# Side-chain requirements of a minibinder against GmuF

The target is GmuF, a putative mannose-6-phosphate isomerase from Actinomycetes; the sequence used may represent one domain of it. The binding site lies mainly on β-strands, with contributions from nearby loops.

Target sequence: MGPQWMPVAVMDHFYRGGAAIAALRGGPVRCERSPEEWLASVTPRFGTTSDGLSRMADGTLLRDAVAADPPAWLGQDHLARFGPQPELLVKLLDAGERLPVHLHPDRPFAERHLSCGHGKTEAWVVLDASEDTTAHLGFSVPVGRTELAGLVERQDTGGLLARMHEIPLRRGDTVVVPAGVPHVLGAGAFVLEVQEPTDFSILLDWDGYALDGPREGHLGLGFDVALEAVRRTPLSAEEVAALRVPAALSAEPAEQPRPLLSPEAAPFFRADLLRAPEASSTEIPVGYGVLVVLDGFGALADSGGEMHALARGDVVALPYSAGHLRLSGGATAVLCRPPEPADPGAPDAGAPSTTAPT

Starting binder, 76 residues: TVAARRTPAERREWRRVRRRERRELRELARRAGSGYPRRDVEAAIEALLDEAVNFEDDPADARRKLRRQLRKFLAR

The two are predicted to dock like this:
Amino acid sequence: MGPQWMPVAVMDHFYRGGAAIAALRGGPVRCERSPEEWLASVTPRFGTTSDGLSRMADGTLLRDAVAADPPAWLGQDHLARFGPQPELLVKLLDAGERLPVHLHPDRPFAERHLSCGHGKTEAWVVLDASEDTTAHLGFSVPVGRTELAGLVERQDTGGLLARMHEIPLRRGDTVVVPAGVPHVLGAGAFVLEVQEPTDFSILLDWDGYALDGPREGHLGLGFDVALEAVRRTPLSAEEVAALRVPAALSAEPAEQPRPLLSPEAAPFFRADLLRAPEASSTEIPVGYGVLVVLDGFGALADSGGEMHALARGDVVALPYSAGHLRLSGGATAVLCRPPEPADPGAPDAGAPSTTAPT
Amino acid sequence: TVAARRTPAERREWRRVRRRERRELRELARRAGSGYPRRDVEAAIEALLDEAVNFEDDPADARRKLRRQLRKFLAR
Repeated sequence: MGPQWMPVAVMDHFYRGGAAIAALRGGPVRCERSPEEWLASVTPRFGTTSDGLSRMADGTLLRDAVAADPPAWLGQDHLARFGPQPELLVKLLDAGERLPVHLHPDRPFAERHLSCGHGKTEAWVVLDASEDTTAHLGFSVPVGRTELAGLVERQDTGGLLARMHEIPLRRGDTVVVPAGVPHVLGAGAFVLEVQEPTDFSILLDWDGYALDGPREGHLGLGFDVALEAVRRTPLSAEEVAALRVPAALSAEPAEQPRPLLSPEAAPFFRADLLRAPEASSTEIPVGYGVLVVLDGFGALADSGGEMHALARGDVVALPYSAGHLRLSGGATAVLCRPPEPADPGAPDAGAPSTTAPT
Repeated sequence: TVAARRTPAERREWRRVRRRERRELRELARRAGSGYPRRDVEAAIEALLDEAVNFEDDPADARRKLRRQLRKFLAR
């Protein structure tokens, strides 16, 4: 099986988007509250059985195709380490407004409370940002348990934000957001989000959004339990800096993929820059992945000598059976992959791994 | 690249091949039509030609692949 071009599948959500996904992927802006597209997703939206699942061009669910032939899609080393799941969720996210202050459970919390072997560590590849766009990432001061509960009960957004690091976001930056760390993506950010394959969010504020935060903000656990997932100890300025890679997308062309993310991401996923040198190519090692073409035109060649045009806005699912590939020409792309099967920090297959209700 | 190992005569031949195939691919695109802007079709043609010129060793094979892949692109 060769590379699979994924159709556009923009999703509704409670916050406002903009025009950036349509500008990249093509097509009309569907509605004001369509801020996300899930790319080659096998992960359902939390609380649903099928919302958020991607379809291939022939209408087949990608999840069903992977389940029908896991060795062809994932390869034996991945199957031995992680089982028959891709271990990856990739999104485009257009923040038309500030997102709520929120966090995601880590793996221990998800195993204990959510019957799931994955948390939601994530990373942002900043595709575009306004001059004044910022994010908030982690508490900058200690926050007590009772203090946090009070801030949430009162919906004291200003108090939450004042206790957090505020960082600028610039086009080409990357940011790793560890599970448990409170964060905010600011208005005007357009990001490629690479994450663990779950749809878990715990909300700390919700006033002014189209959602019922007291009912929806705690994954059905109640806030007494859900707030235990929050990292209340501060991040130092040095820890925040270690999660960021400034101007990562500006790296020079290379014949090998170039890592875009802080090493902190390695146990959870990879995101690599593909940009071929003139009259040369960038190698794509064999393995499952999601290729996102950010700009320009190029070609994707397989080991059998077949070539395929690549264009800005293409999203391509790469099965293991596509083999070793090459990217050539003027395209800039991001290759999103699950963790290396040999990575000592990556989760093992022995834990519950389904995000669907059991 | 295959191109890096070519003789001067082979490099001259491939420049001629590129010019001919560009002309033929443009005509193919015009006849087939597309939902893509003309600028994007031209850019895709140049990207396919770059791949063929740098990595193919047989002009006849390159011609068959170029036509097939341009048709696939136009049909997307």

The target offers nonpolar surface at F297, A299, M307 and A309, alongside the charged side chains of E306 and R326. The binder meets this site with helices 2 and 3. All structures and binding effects described here are computed rather than measured. Each mutant is compared with the baseline, the best design up to that point.

## 1. Y36→R/E51→Y

In this model, Y36→R/E51→Y appears to leave the binder better at binding the target. Binder loop position 36 makes no lasting target contact with either side chain. On helix 2, E51 rests against target A299 and M307, forms a salt bridge with R326 and hydrogen-bonds to S328. Tyrosine keeps the packing, extends it to A301 and hydrogen-bonds to R326, giving up S328. A broad ring with a polar tip plausibly suits this mixed surface, although the edits are not tested separately. Both enter the baseline.

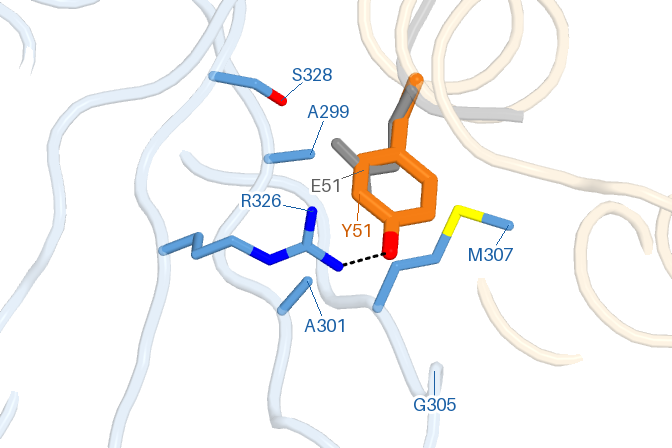
Binder edit E51→Y, with the old side chain gray, the new one orange and target residues, including A299, A301, M307 and R326, blue. Here and below, any dashes link polar atoms that lie close in one sampled model; the text goes by what most predictions agree on, which may be fewer bonds.

## 2. N54→L

Introduced into the baseline, N54→L produces a predicted loss in binding. Both side chains lie against target A279 from helix 2, but the neighbouring binder residue F55 loses contact with target S280. Leucine thus finds no new partner and may disturb local packing. N54 is retained.

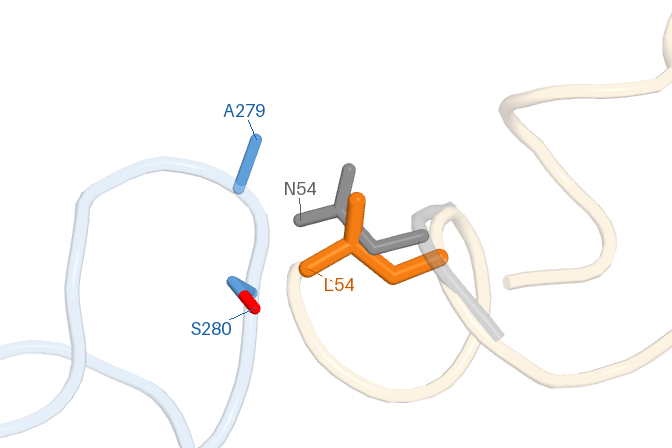
Binder edit N54→L beside target A279 and S280.

## 3. Y51→T/Q69→I

Against the baseline, Y51→T/Q69→I is predicted to bind far more weakly. The short threonine hydrogen-bonds to target S328 but reaches neither A301 nor R326. On helix 3, binder Q69 hydrogen-bonds to target E306, H308 and the M307 backbone; isoleucine can only pack, against M307, H308 and A309. Binder L48, K65 and L66 also lose contact with target M307. New salt bridges elsewhere apparently fail to compensate, and neither edit is kept.

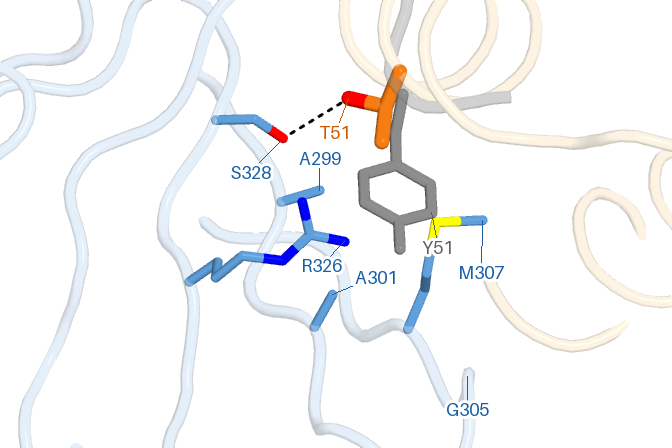
Binder edit Y51→T with target A299, A301, M307, R326 and S328.

## 4. Y51→Q

Relative to the baseline, Y51→Q greatly weakens the modelled association. Like threonine, glutamine retains target A299 and M307 and bonds to S328 while losing A301 and R326. This single edit isolates the importance of binder position 51 and suggests that a bond to S328 cannot replace the lost contacts. Y51 stays.

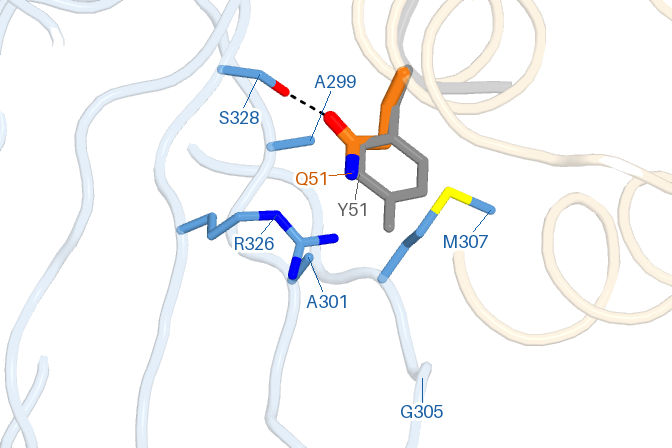
Binder edit Y51→Q with target A299, A301, M307, R326 and S328.

## 5. D40→G

If D40→G is engineered into this binder, the target is expected to find it a looser partner. On helix 2, D40 leans against target F297, which glycine scarcely reaches. The lost packing may be responsible, as may glycine's low helix propensity. The baseline keeps D40.

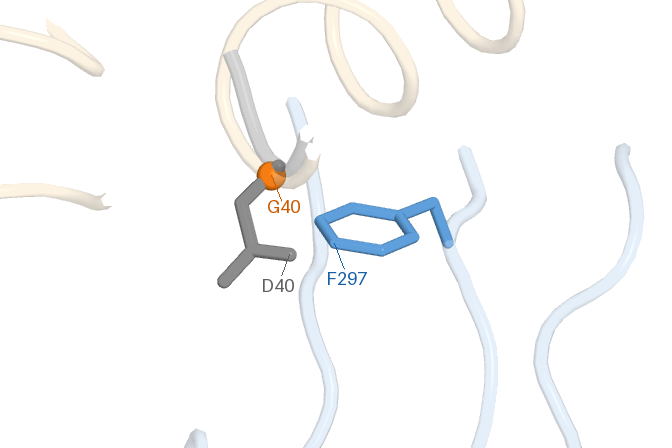
Binder edit D40→G beside target F297.

## 6. L48→Q/R76→Y

In this model, L48→Q/R76→Y appears to leave the binder far worse at binding. In the baseline, L48 on helix 2 covers target M307 and A309, while the terminal R76 lies against target W5 and hydrogen-bonds to the A309 backbone. The mutant cannot be placed reliably, so its contacts are unknown. A polar amide on nonpolar surface and the loss of arginine's hydrogen bond are both plausible costs. Both edits are dropped.

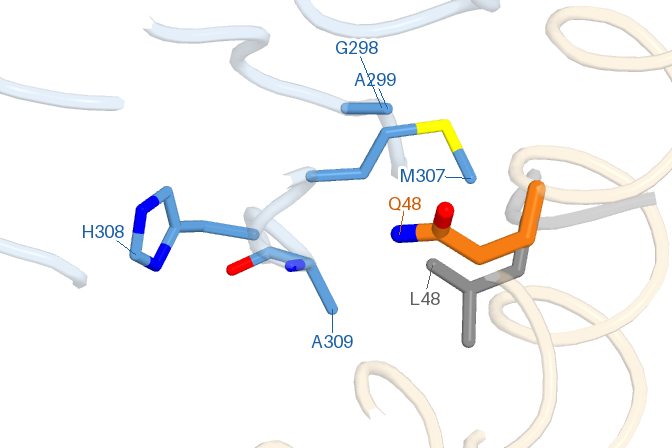
Binder edit L48→Q with target A299, M307 and A309.

## 7. Y51→L/Q69→H

Introduced into the baseline, Y51→L/Q69→H produces a large predicted loss in binding, and the binder's position becomes uncertain. Leucine cannot reproduce tyrosine's hydrogen bond to target R326, and the rigid histidine ring may fit poorly where glutamine bonds to target E306, M307 and H308. Either edit could be responsible, and neither is carried forward.

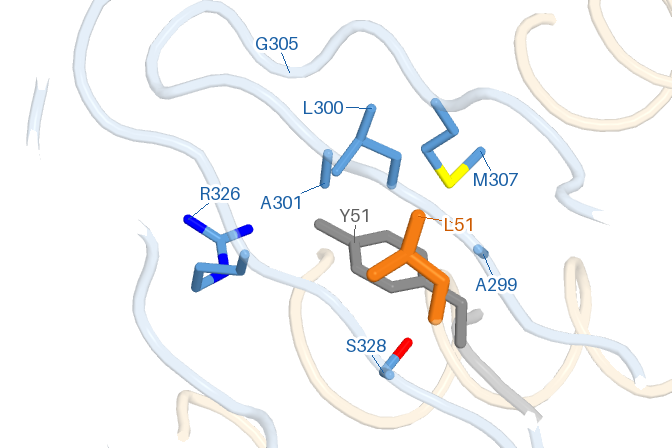
Binder edit Y51→L with target A299, A301, M307 and R326.

## 8. E56→R/R68→Y

Against the baseline, E56→R/R68→Y gives much weaker computed binding. Binder loop residue E56 only grazes target G305 and M307, whereas arginine hydrogen-bonds to the G305 backbone. Binder K65 loses its own bond to that backbone and its packing against M307, suggesting that arginine displaces it. On helix 3, tyrosine gives up the salt bridge from R68 to target E306. These effects cannot be separated, and the baseline stands.

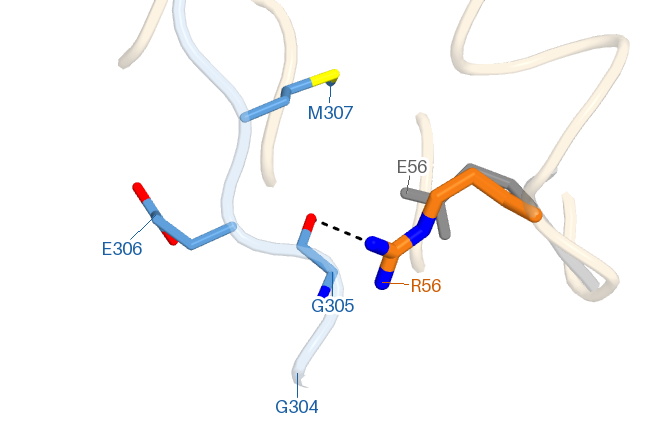
Binder edit E56→R with target G304, G305, E306 and M307.

## 9. T1→V/K65→W

Relative to the baseline, T1→V/K65→W sharply weakens the predicted association, and no dependable bound arrangement emerges. The binder's terminal T1 only brushes target A279 and S280, whereas K65 on helix 3 bonds to the target's G305 backbone and lies along M307. Replacing this flexible donor with a bulky indole seems the likelier cause, though it is not isolated. Neither edit is kept.

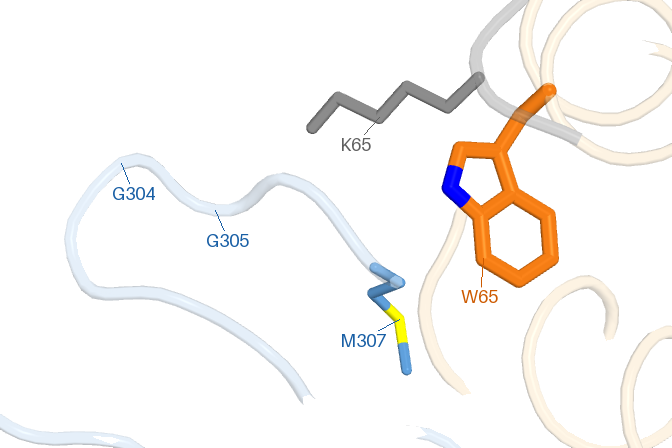
Binder edit K65→W with target G304, G305 and M307.

## 10. A43→G/D61→E

If A43→G/D61→E is engineered into this binder, the target is expected to find it a tighter partner. On helix 2, glycine largely gives up alanine's contact with target F297. Position 61 on helix 3 has no persistent target contact before or after. Binder F55 gains contact with target S328, but the contacts do not clearly explain the improvement. Both edits join the baseline.

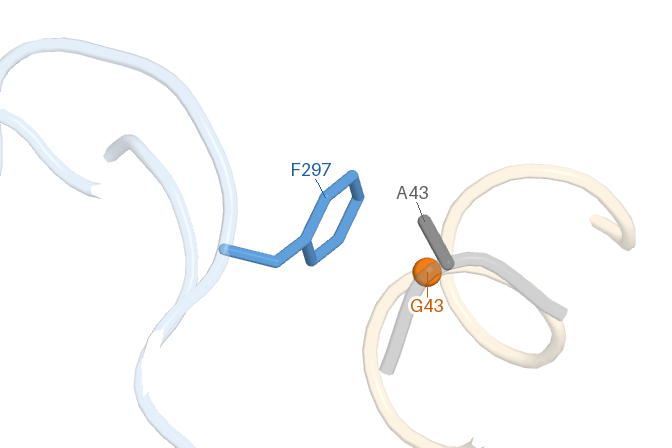
Binder edit A43→G beside target F297.

## 11. Y51→D/N54→L

In this model, Y51→D/N54→L appears to leave binding about the same. Aspartate loses target A301 but keeps A299 and M307, forms a salt bridge with R326 and bonds to S328. L54 still meets target A279, while binder F55 shifts from target S280 and S328 to R326. Since N54→L alone is unfavourable in mutant 2, aspartate seems to serve well here. Its contrast with glutamine suggests that engaging R326 matters more than having a ring. The baseline is unchanged.

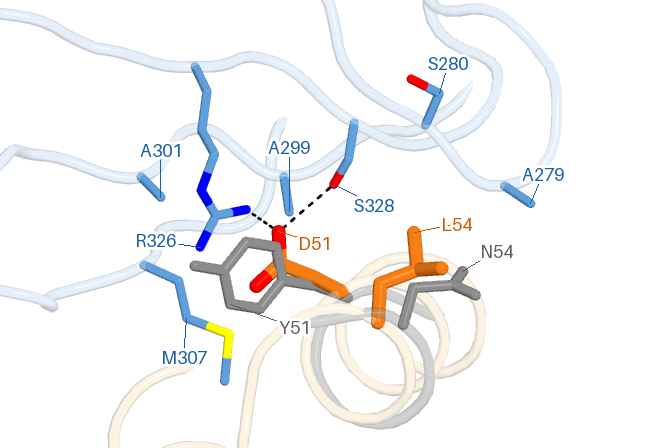
Binder edits Y51→D/N54→L with target A279, A299, M307, R326 and S328.

## 12. Q69→S

Introduced into the baseline, Q69→S produces a predicted gain in binding. Serine gives up the hydrogen bonds to target E306 and H308 but preserves both the packing against M307 and the bond to its backbone. Target E306 gains a salt bridge from binder K72 and packing from binder R68. The smaller side chain may keep the useful backbone bond while making room for these helix 3 neighbours. The edit is carried forward.

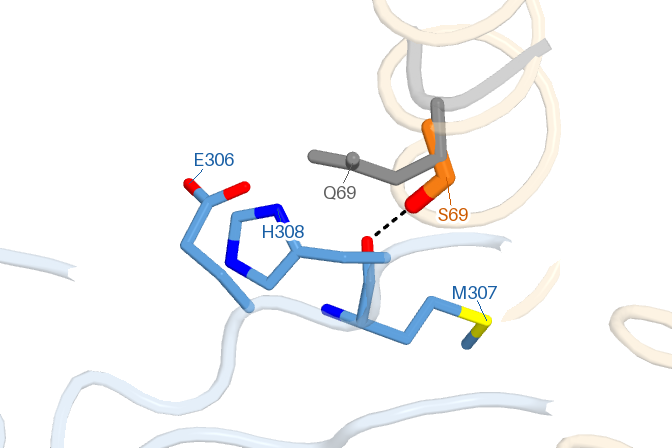
Binder edit Q69→S with target E306, M307 and H308.

## 13. D40→T/A60→D

Against the baseline, D40→T/A60→D is roughly equivalent in predicted binding. Threonine meets target F297 as aspartate does, and position 60 on helix 3 has no stable target contact in either form. Together with mutant 5, this suggests that binder position 40 needs a side chain for packing more than it needs a charge. Neither edit is adopted.

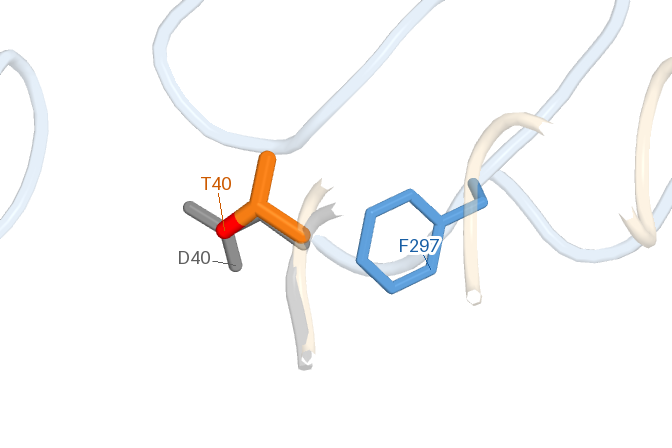
Binder edit D40→T beside target F297.

## 14. L48→I/R68→D

Relative to the baseline, L48→I/R68→D leaves the modelled association essentially unaltered. Isoleucine preserves the nonpolar contacts with target M307 and A309. Aspartate replaces a salt bridge with a like charge near target E306, and binder K72 loses its bridge too. However, binder R64 now pairs with E306, and S69 bonds to the target's A309 backbone, which may offset the cost. The baseline is retained.

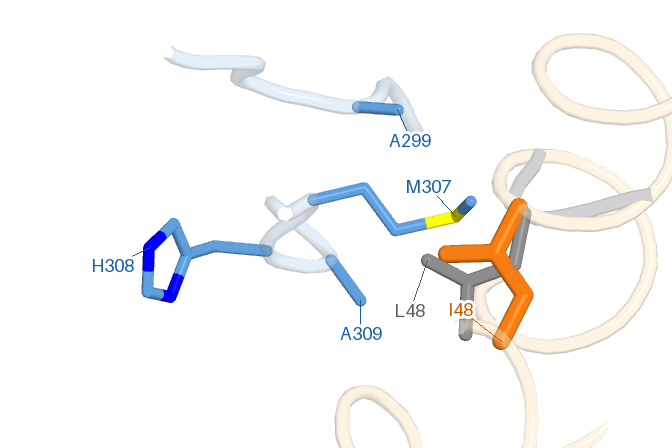
Binder edit L48→I with target A299, M307, H308 and A309.

## The final design and what the target favours

The best design is mutant 12, which carries Y36→R/A43→G/E51→Y/D61→E/Q69→S. It is predicted to bind far better than the starting binder, through a confidently modelled interface.

Final binder: TVAARRTPAERREWRRVRRRERRELRELARRAGSGRPRRDVEGAIEALLDYAVNFEDDPAEARRKLRRSLRKFLAR

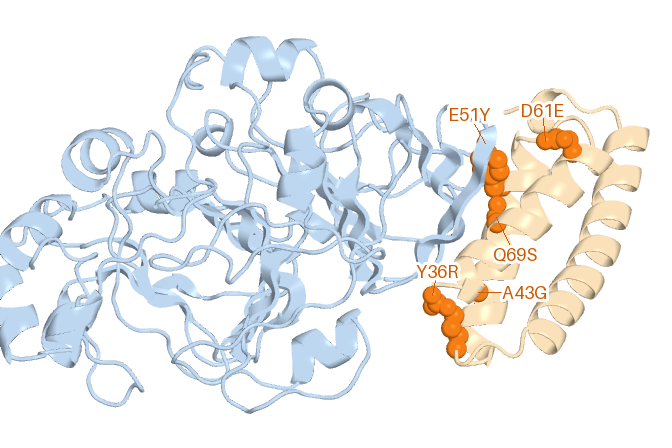
The final complex, with the target pale blue, the binder pale orange and the side chains that differ from the start as orange spheres.

On binder helix 2, the predictions favour a residue at 51 that packs against target A299 and M307 while engaging R326, as tyrosine and aspartate do. They also favour leucine or isoleucine at 48, over target M307 and A309, and a side chain at 40 that reaches target F297.

On helix 3, they favour a small hydrogen-bonding residue at 69, directed at the target's M307 backbone, and probably lysine at 65 for the G305 backbone. Target E306 has a basic partner in every well-performing design, although the binder position supplying it can vary. Binder A47, F55, F73 and R76 complete the interface, but none is tested alone.

The predictions argue against glycine at 40, glutamine at 51 and leucine at 54. Less certainly, because the evidence comes from paired edits, they disfavour a polar residue at 48, threonine or leucine at 51, and changes that remove the hydrogen bonds from binder positions 65 and 69 to the target backbone.